The target is a BspA family leucine-rich repeat surface protein from an uncultured *Fibrobacter* species, possibly a single domain of it, and the binder is a nanobody.

Target sequence: MNFIDVSKITDMSDLFSDEDLSQFAGDISQWDVSRVADMSRMFENSQFNGDISKWNVSKVTNMWGMFSGSQFTGDLNKWKVSDGTDMEDAFMDSALEKMGKIPKWYKPKEDFFGGEYVPDYTKNMLI

Starting nanobody, the first running best: QVQLVESGGGLVQPGRSLRLSCAASGYLLSRYRRAWYRQAPGKQRELVASITGEGRAGYADSVKGRFTISRDNGKNTVYLQMNSLKPEDTAVYYCNVPGSKYWGQGTQVTVSS

Computed backbone of the complex, before any changes:
Amino acid sequence: MNFIDVSKITDMSDLFSDEDLSQFAGDISQWDVSRVADMSRMFENSQFNGDISKWNVSKVTNMWGMFSGSQFTGDLNKWKVSDGTDMEDAFMDSALEKMGKIPKWYKPKEDFFGGEYVPDYTKNMLI
Amino acid sequence: QVQLVESGGGLVQPGRSLRLSCAASGYLLSRYRRAWYRQAPGKQRELVASITGEGRAGYADSVKGRFTISRDNGKNTVYLQMNSLKPEDTAVYYCNVPGSKYWGQGTQVTVSS
């Protein structure tokens, strides 16, 4: 799959989720994801376990549920993920969670009621 | 694709109750958090209540003891029971899946003084 040019894609939400592509096992290590902003649920419930450790995810702002229920076991500690990235539930019920190997950059906002949660007030999408 | 639809809003007198519903379709959300926000005219949207997939609930101080969030995963639906309503609770109420792009269109709650 590395032959597919994804360098202009900004939204990869649910691309390999539990529907049509959850069984995907192809090589995407050379994909240029540097313009992607939304990776929410991208590998949700996926069996994908290829190498994506070299991906440039610095522009991603939404990783909600990205590896939720995923079988992925790769090492993502080298990813540069900003503190402002929405990453809630990114590893919920994942193989990485069960192994105790969640990336060190993973810092979801605390639950509103177990600590301070500051919603993104700059996103007035409902208005 | 996920759709969230709020219902149950209306006009009520102070001290009365309403129950809001947020039905989700297109995706089963049973393991994810669900939340209610509200936005009064001229104010920023504020988180009112949230509930985890396991059923742990939390509330803003302004509604604690009066509002109860609950969920029915069999119906893919979350509820907000609003008791002892005050004029200050007047707002459009939105449901959301926290961290996601999925928002409902809102339901108006008006508590007349």
């Amino acid at each position: 799959m590395n032959f597919i040019d994804v360098s202009k894609i900004t939204d990869m939400s649910d691309l390999f989720s539990d529907e049509d592509l959850s069984q995907f096992a192809g090589d995407i290590s050379q994909w240029d994801v540097s313009r992607v902003a939304d990776m929410s649920r991208m590998f949700e419930n996926s069996q994908f376990n290829g190498d994506i450790s070299k991906w440039n995810v610095s522009k991603v702002t939404n990783m909600w549920g990205m590896f939720s229920g995923s079988q992925f076991t790769g090492d993502l500690n080298k990813w540069k993920v900003s503190d402002g990235t929405d990453m809630e539930d990114a590893f919920m019920d994942s193989a990485l969670e069960k192994m105790g190997k969640i990336p060190k950059w993973y810092k979801p906002k605390e639950d509103f009621f177990g600590g301070e949660y500051v919603p993104d007030y700059t996103k007035n999408m409902l208005i | 694709q996920v759709q969230l639809v709020e219902s149950g809003g209306g006009l009520v007198q102070p001290g009365r109750s309403l129950r809001l519903s947020c039905a989700a379709s297109g995706y089963l959300l049973s393991r994810y958090r669900r939340a209610w926000y509200r936005q009064a005219p001229g104010k920023q949207r504020e988180l009112v209540a949230s509930i985890t997939g396991e059923g742990r609930a939390g509330y803003a101080d302004s509604v604690k003891g009066r509002f109860t969030i609950s969920r029915d995963n069999g119906k893919n639906t979350v509820y907000l029971q609003m008791n002892s309503l005050k004029p200050e609770d007047t707002a459009v109420y939105y449901c959301n899946v926290p961290g996601s792009k999925y928002w409902g269109q809102g339901t108006q709650v008006t508590v007349s003084s």

Every structure and every outcome described here was computed, not measured, so real binding could turn out differently.

The first candidate carried one mutation, Tyr59 to Lys. Tyr59 sits in CDR2, where it made only slight contact with the target's Phe112 and Phe113. Computed binding stayed level, and the running best was kept. Lys59 found no steady partner on the target. The modelled pose shifted, and the binder's Arg33 gained a salt bridge with target Glu88. A likely reason for the flat result is that the tyrosine had little contact to lose.

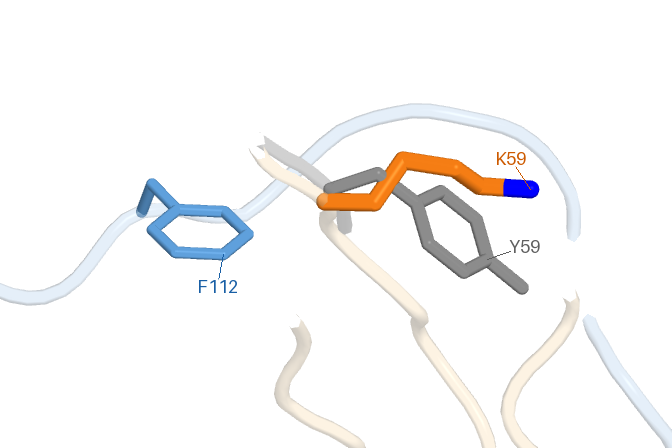
Tyr59 to Lys beside target Phe112, with the old side chain in gray, the new one in orange, target residues in blue, and the old binder laid onto the new pose. Dashes in these pictures mark polar contacts in a single prediction; the text follows the consensus of the predictions, so the two can differ.

Next came a pair of mutations, Leu29 to Asn in CDR1 and Tyr102 to Trp in CDR3. Leu29 had no steady contact, while Tyr102 packed on the target's Trp64. This candidate's computed binding went up, and it became the running best. Asn29 now hydrogen-bonded to target Asp93, and Trp102 packed on target Arg41 instead of Trp64. The pose shifted as well: Arg33 reached Trp64 and formed a salt bridge with target Asp86, while Tyr27 and Arg31 let go of target Glu44. A polar side chain near Asp93 and a broad aromatic one against Arg41 both look suitable, but the two changes cannot be credited separately.

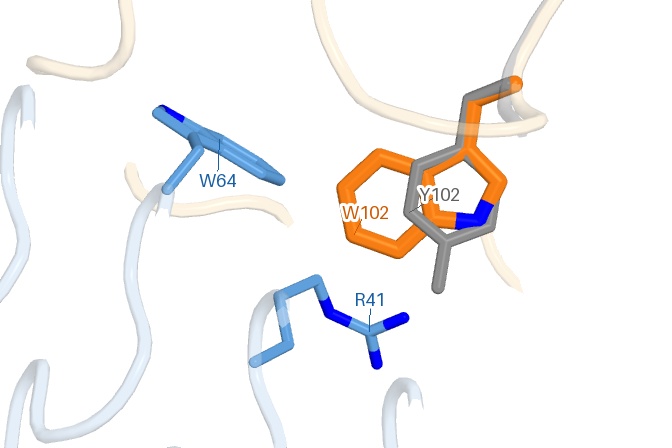
Tyr102 to Trp near target Arg41 and Trp64, with the old binder laid onto the new pose.

The following candidate combined Gly58 to Tyr in CDR2 with Pro98 to Asp in CDR3. Gly58 lightly touched target Phe112 and Phe113, and Pro98 packed on target Tyr121. Computed binding went down steeply, so the running best stood. The complex was not modelled with confidence, which leaves the new contacts unreadable. One plausible contributor is that a charged aspartate is a poor replacement for a nonpolar proline against an aromatic ring, though the bulky Tyr58 may have mattered too.

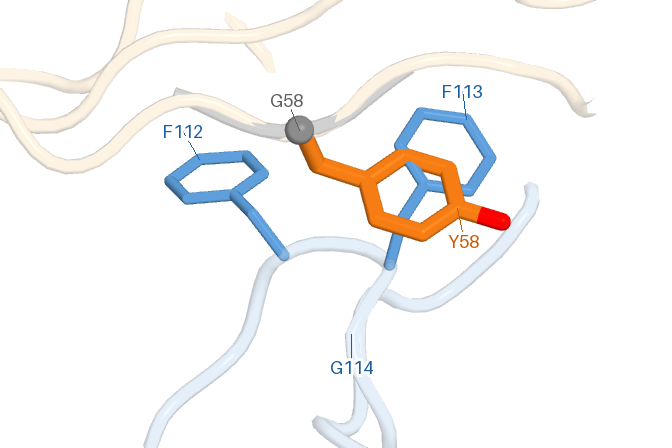
Gly58 to Tyr near target Phe112, Phe113 and Gly114, with the variant laid onto the earlier design's pose.

Two CDR1 residues then changed together: Asn29 to Val and Tyr32 to Val. Asn29 held its hydrogen bond to target Asp93. Tyr32 hydrogen-bonded to target Glu44 and Ser68 and packed on Glu44, Trp64, Ser68, Asp89 and Met92. The computed result was a large drop in binding, and the candidate was set aside. Its pose was too uncertain to show what either valine touched. Valine's side chain cannot hydrogen-bond, so both mutations removed polar partners, and the second also removed an aromatic ring; the model does not say which loss weighed more.

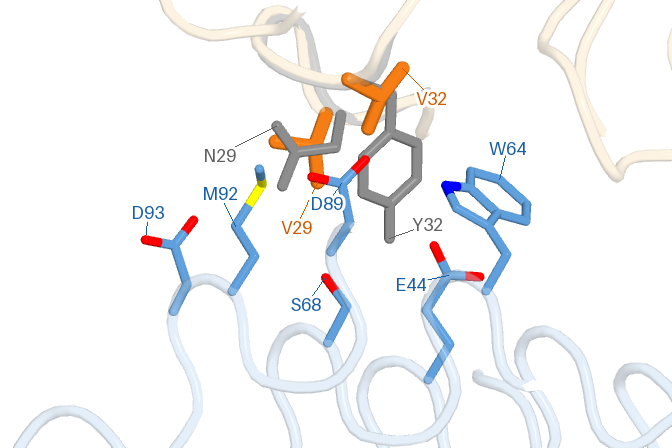
Tyr32 to Val and Asn29 to Val near target Glu44, Trp64, Ser68, Asp89, Met92 and Asp93, with the variant laid onto the earlier design's pose.

Another candidate paired Arg33 to Tyr in CDR1 with Tyr59 to Phe in CDR2. Arg33 packed on target Trp64, Glu88 and Phe112 and formed a salt bridge with Asp86, whereas Tyr59 only grazed Phe113. Computed binding fell a long way, leaving the running best unchanged. No trustworthy pose emerged for either new side chain. The probable cost is the loss of arginine's positive charge beside acidic target residues, but this pair alone cannot prove it.

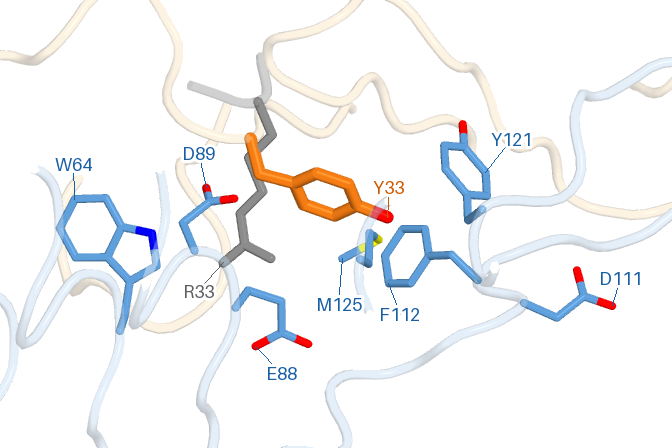
Arg33 to Tyr near target Trp64, Glu88, Asp89, Asp111, Phe112, Tyr121 and Met125.

Arg33 to Tyr was then tried alone on the same running best, with the same contacts at stake: Trp64, Glu88 and Phe112 by packing, and Asp86 by salt bridge. Computed binding again went down, plainly though less steeply than in the pair, and the running best held. The pose was once more unreliable. Because nothing else had changed, the drop belongs to this substitution. Tyrosine can pack and hydrogen-bond, but it is neutral and cannot replace the salt bridge.

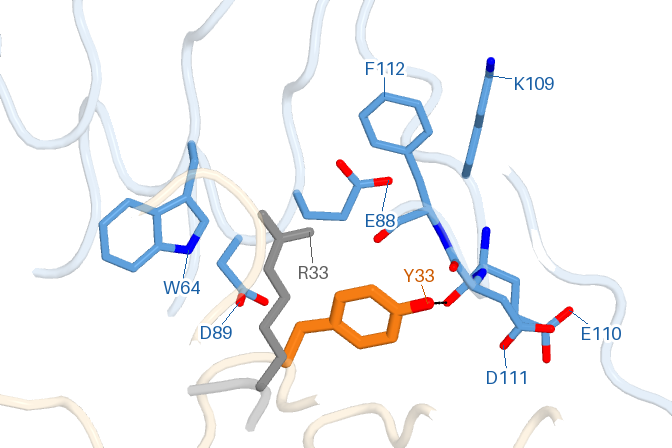
Arg33 to Tyr near target Trp64, Glu88, Asp89, Lys109, Glu110, Asp111 and Phe112.

Next, Arg33 to Leu was joined to Ile51 to Arg in CDR2. Arg33 still had the contacts just described, and Ile51 had no steady contact with the target. Computed binding dropped sharply, and the candidate was not carried forward. The model gave no dependable placement for Leu33 or Arg51. Leucine offers neither charge nor polarity to the target's acids, which fits the decline. The new arginine at position 51 evidently did not make up for it, and may have done harm of its own.

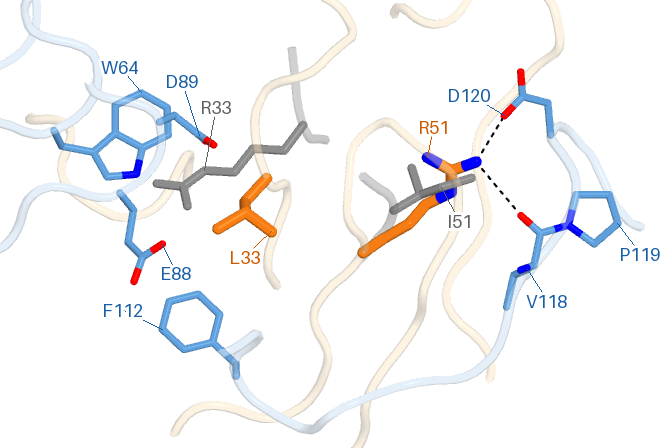
Arg33 to Leu and Ile51 to Arg near target Trp64, Glu88, Asp89, Phe112, Val118, Pro119 and Asp120.

Asn29 to Met and Thr52 to Ser made up the following candidate. Asn29, in CDR1, hydrogen-bonded to target Asp93; Thr52, in CDR2, lightly touched target Asp111. Computed binding went down, and the running best remained. The new contacts could not be read from an uncertain pose. Methionine is largely nonpolar and a poor match for a charged aspartate, a likely factor, although the serine change was made at the same time.

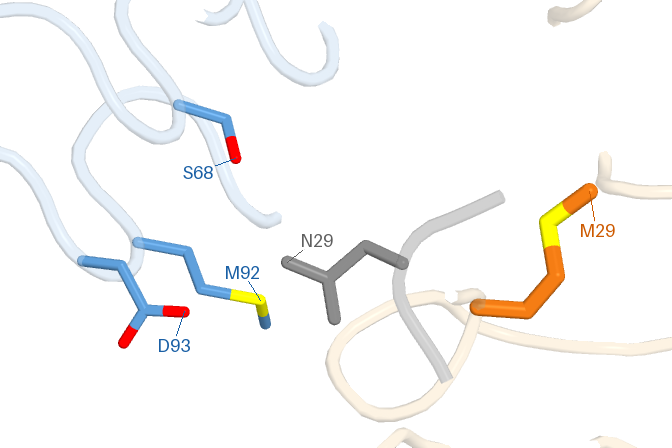
Asn29 to Met near target Ser68, Met92 and Asp93, with the variant laid onto the earlier design's pose.

Two neighbors in CDR2 changed next: Ser50 to Lys and Ile51 to Val. Ser50 packed on target Phe112, and Ile51 touched nothing steadily. Computed binding went up, making this the new running best. Lys50 kept the packing on Phe112 and added a salt bridge with target Glu88. Arg33 also gained a salt bridge with Glu88 and a backbone hydrogen bond to Asp89. Val51, like the isoleucine before it, had no steady target contact. Opposite charges meeting at Glu88 are the likeliest explanation, though the valine's share was not isolated.

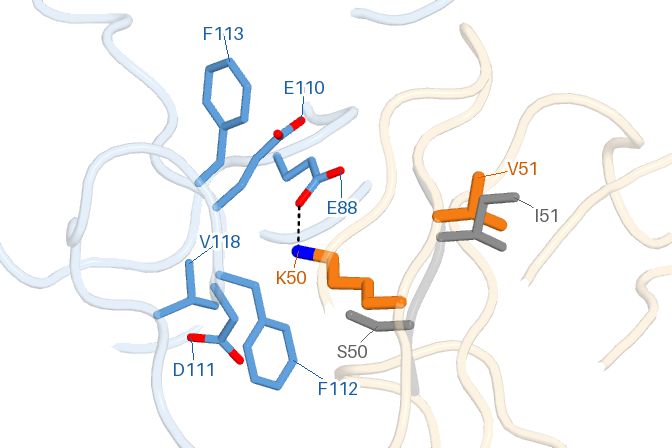
Ser50 to Lys and Ile51 to Val near target Glu88, Glu110, Asp111, Phe112, Phe113 and Val118.

In CDR3, Pro98 to Tyr was combined with Gly99 to Thr. Pro98 lightly touched target Trp64 and Tyr121, while Gly99 made a backbone hydrogen bond to target Asn62. Computed binding went down, so neither mutation was kept. Tyr98 did hydrogen-bond to Asn62 and pack on Trp64, but Thr99 had no steady contact. In the shifted pose, Arg31 gained a salt bridge with target Glu97, yet Ser100 lost Trp64, Tyr37 lost Thr122, Arg45 lost Met125, and Lys101 came close to the like-charged Arg41. The larger side chains may have cost more contacts around them than they gained.

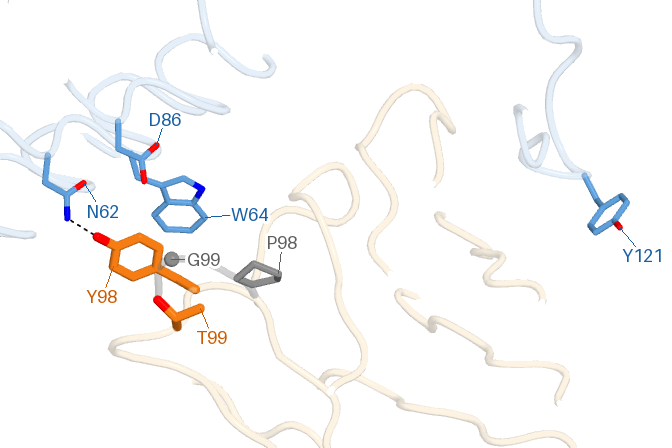
Pro98 to Tyr and Gly99 to Thr near target Asn62, Trp64, Asp86 and Tyr121.

Tyr59 to Phe returned, this time alone. Tyr59 made only light contact with target Phe112. Computed binding was essentially unchanged, and the running best stayed in place. Phe59 touched Phe112 just as lightly, while Tyr32's packing on target Asp89 and Arg33's backbone hydrogen bond to that residue disappeared. The two side chains are alike in size and aromaticity, and the missing hydroxyl seems to have mattered little here.

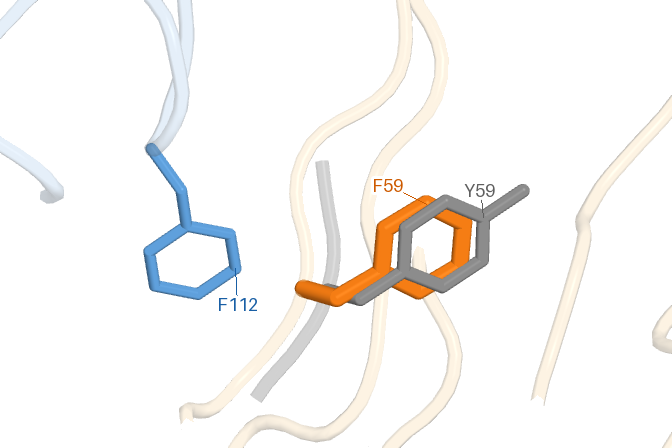
Tyr59 to Phe beside target Phe112.

The next candidate carried Arg31 to Tyr in CDR1 and Gly99 to Ile in CDR3. Arg31 packed on target Met92 and formed a salt bridge with Asp93; Gly99 made its backbone hydrogen bond to Asn62. Computed binding fell heavily, and the candidate was dropped. The pose was not predicted reliably enough to assign new contacts. Losing a positive charge beside Asp93 and placing a bulky side chain where glycine had none are both plausible causes, and they remain entangled.

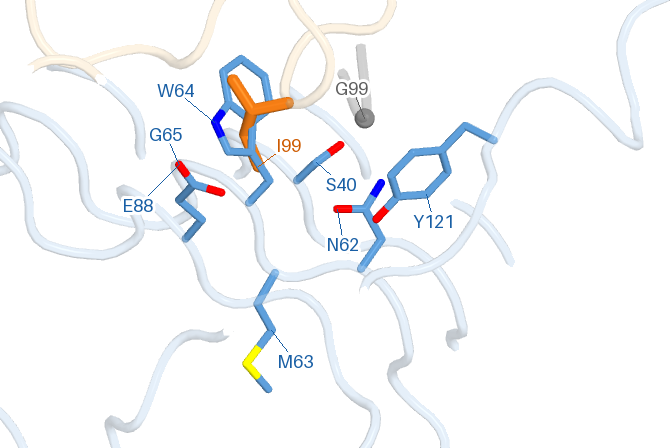
Gly99 to Ile near target Ser40, Asn62, Met63, Trp64, Gly65, Glu88 and Tyr121, with the variant laid onto the earlier design's pose.

Asn29 to Ser was then paired with Gly58 to Lys. Asn29 hydrogen-bonded to target Asp93, and Gly58, in CDR2, only brushed Phe112. Computed binding held steady, which was not enough to replace the running best. Ser29 lost the Asp93 contact, while Lys58 hydrogen-bonded to the backbone of target Glu110 and packed on Phe113. The pose shifted, and Tyr32 gave up Ser68 and Asp89 for packing on Arg41. Gains and losses may have offset one another.

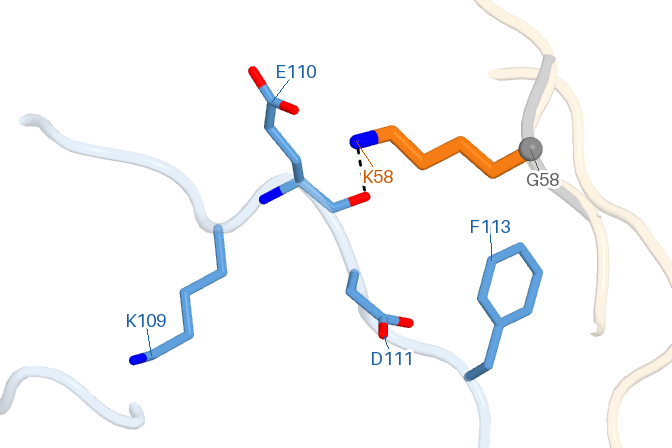
Gly58 to Lys near target Lys109, Glu110, Asp111 and Phe113, with the old binder laid onto the new pose.

Val97 to Ile followed as a single mutation in CDR3, at a residue that packed on target Trp64. Computed binding barely moved, and the running best was retained. Ile97 packed on the same tryptophan. Both side chains are nonpolar and similar in size, so the small addition appears to have brought no further benefit.

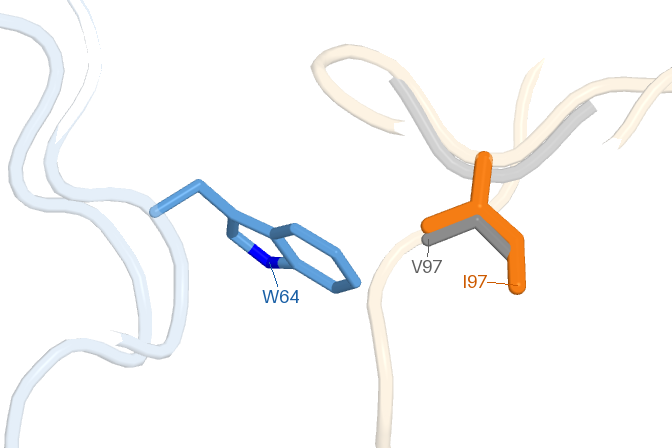
Val97 to Ile beside target Trp64.

Thr52 to Pro in CDR2 and Trp102 to Glu in CDR3 were tested together. Thr52 packed on target Glu110, and Trp102 on target Arg41. Computed binding went down, and both mutations were left behind. Pro52 only skimmed Glu88. Glu102 made no steady contact, even though its charge is opposite to that of nearby Arg41. Lys101 gained a salt bridge with target Asp38, but Ser100 lost its packing on Trp64 as the pose shifted. Losing the large aromatic surface at position 102 is a reasonable suspect, with Pro52 a possible accomplice.

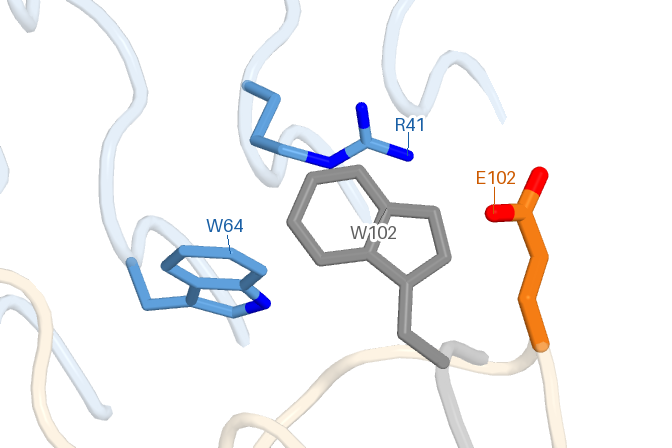
Trp102 to Glu near target Arg41 and Trp64.

Gly53 to Ala, a lone mutation in CDR2, came next. Gly53 had no steady contact with the target. Computed binding went up, and this candidate became the running best. Ala53 lightly touched target Glu88, Asp89 and Met92, and Lys50 now packed on Phe113. Against that, Tyr32 and Arg33 lost contacts with Asp89, and the binder's Glu54 lay close to that like-charged residue. The extra methyl group may help by filling a little space, but the contacts explain the gain only partly.

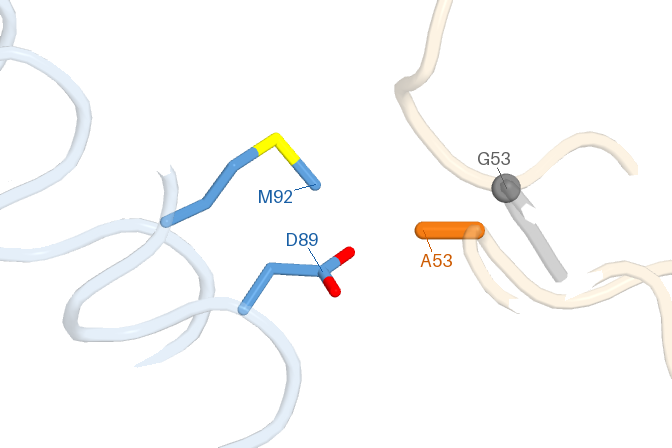
Gly53 to Ala near target Asp89 and Met92.

Lys50 to Ser and Glu54 to Gly then changed CDR2 at two points. Lys50 formed its salt bridge with target Glu88 and packed on Phe113, whereas Glu54 sat near Asp89, a pairing of like charges. Computed binding went down by a large margin, and the running best was untouched. Ser50 packed on Phe112, Gly54 touched nothing steadily, and, in a shifted pose, Arg45 lost target Thr122. Removing the unfavorable charge at position 54 did not rescue the candidate; loss of the lysine's charge is the likelier cause, though not a proven one.

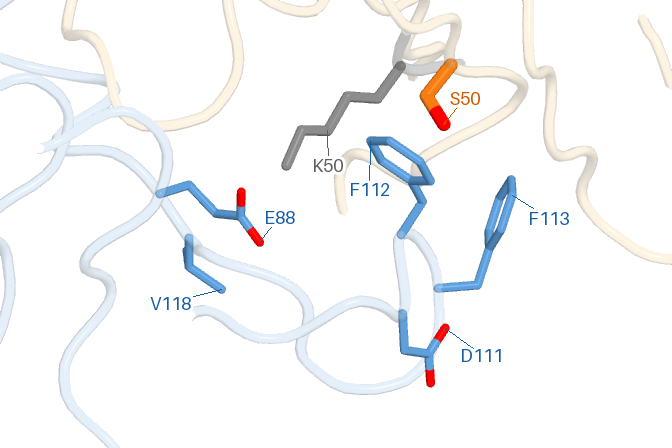
Lys50 to Ser near target Glu88, Asp111, Phe112, Phe113 and Val118.

Arg33 to Tyr reappeared, now with Val97 to Tyr. Arg33 packed on target Trp64 and Glu88 and formed salt bridges with Asp86 and Glu88; Val97 packed on Trp64. Computed binding dropped far below that of the running best, which was kept. Tyr33 hydrogen-bonded to Asn62 and packed on Trp64, but Tyr97 had no steady contact. Lys50 picked up a salt bridge with Asp86, while Tyr32 exchanged Ser68 and Met92 for Arg41. The new polar and aromatic contacts apparently could not offset the lost arginine charge, with Tyr97 perhaps adding to the damage.

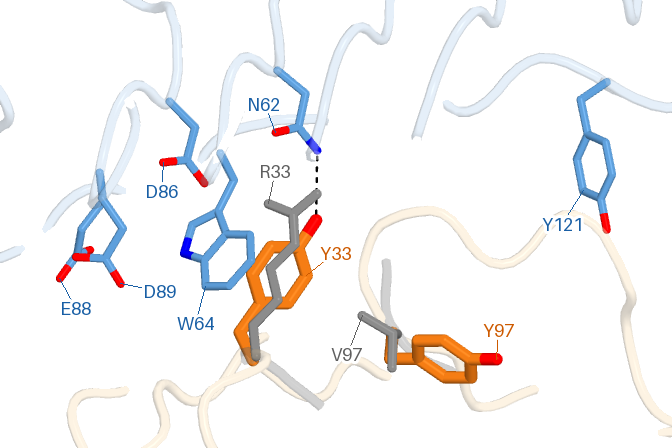
Arg33 to Tyr and Val97 to Tyr near target Asn62, Trp64, Asp86, Glu88, Asp89 and Tyr121.

The best design overall was therefore the one completed by Gly53 to Ala. It also carried Leu29 to Asn, Tyr102 to Trp, Ser50 to Lys and Ile51 to Val. Its computed binding was far above the starting nanobody's, and its modelled interface was held with moderate confidence.

Best design: QVQLVESGGGLVQPGRSLRLSCAASGYLNSRYRRAWYRQAPGKQRELVAKVTAEGRAGYADSVKGRFTISRDNGKNTVYLQMNSLKPEDTAVYYCNVPGSKWWGQGTQVTVSS

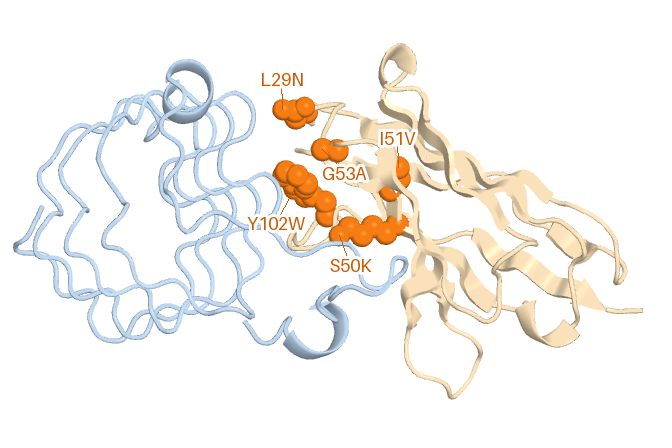
The whole final complex, with the target in pale blue, the binder in pale orange, and the side chains that differ from the start as orange spheres.

What the predictions favor on this target is positive charge set among its acidic residues, supported by aromatic and nonpolar packing. Position 33 gives the clearest lesson. Arginine meets Asp86 and Glu88 there, tyrosine alone lowered computed binding, and every candidate that replaced the arginine did worse. Lysine at position 50 suits Glu88, and arginine at position 31 suits Asp93, though both were tested only alongside other changes.

Tyrosine at position 32 offers both hydrogen bonds and an aromatic face to the area around Glu44, Trp64 and Ser68, and its one replacement, made in a pair, did badly. Position 102 seems to favor a broad aromatic side chain against Arg41, again on paired evidence. Position 97 needs a modest nonpolar side chain for Trp64: valine and isoleucine served equally well. At position 29, asparagine can reach Asp93, but serine in a pair held level, so that contact may not be essential.

Small residues look prudent at 98 and 99, where proline lies against Tyr121 and glycine's backbone reaches Asn62; every bulkier or charged substitution tried there came in a candidate that fell. Alanine at 53 was favored on its own. Position 59 tolerated lysine and phenylalanine, so it offers little leverage. The main things to avoid are neutral replacements for Arg33 and, with less certainty, removing the charges at 31 and 50 or crowding the tip of CDR3.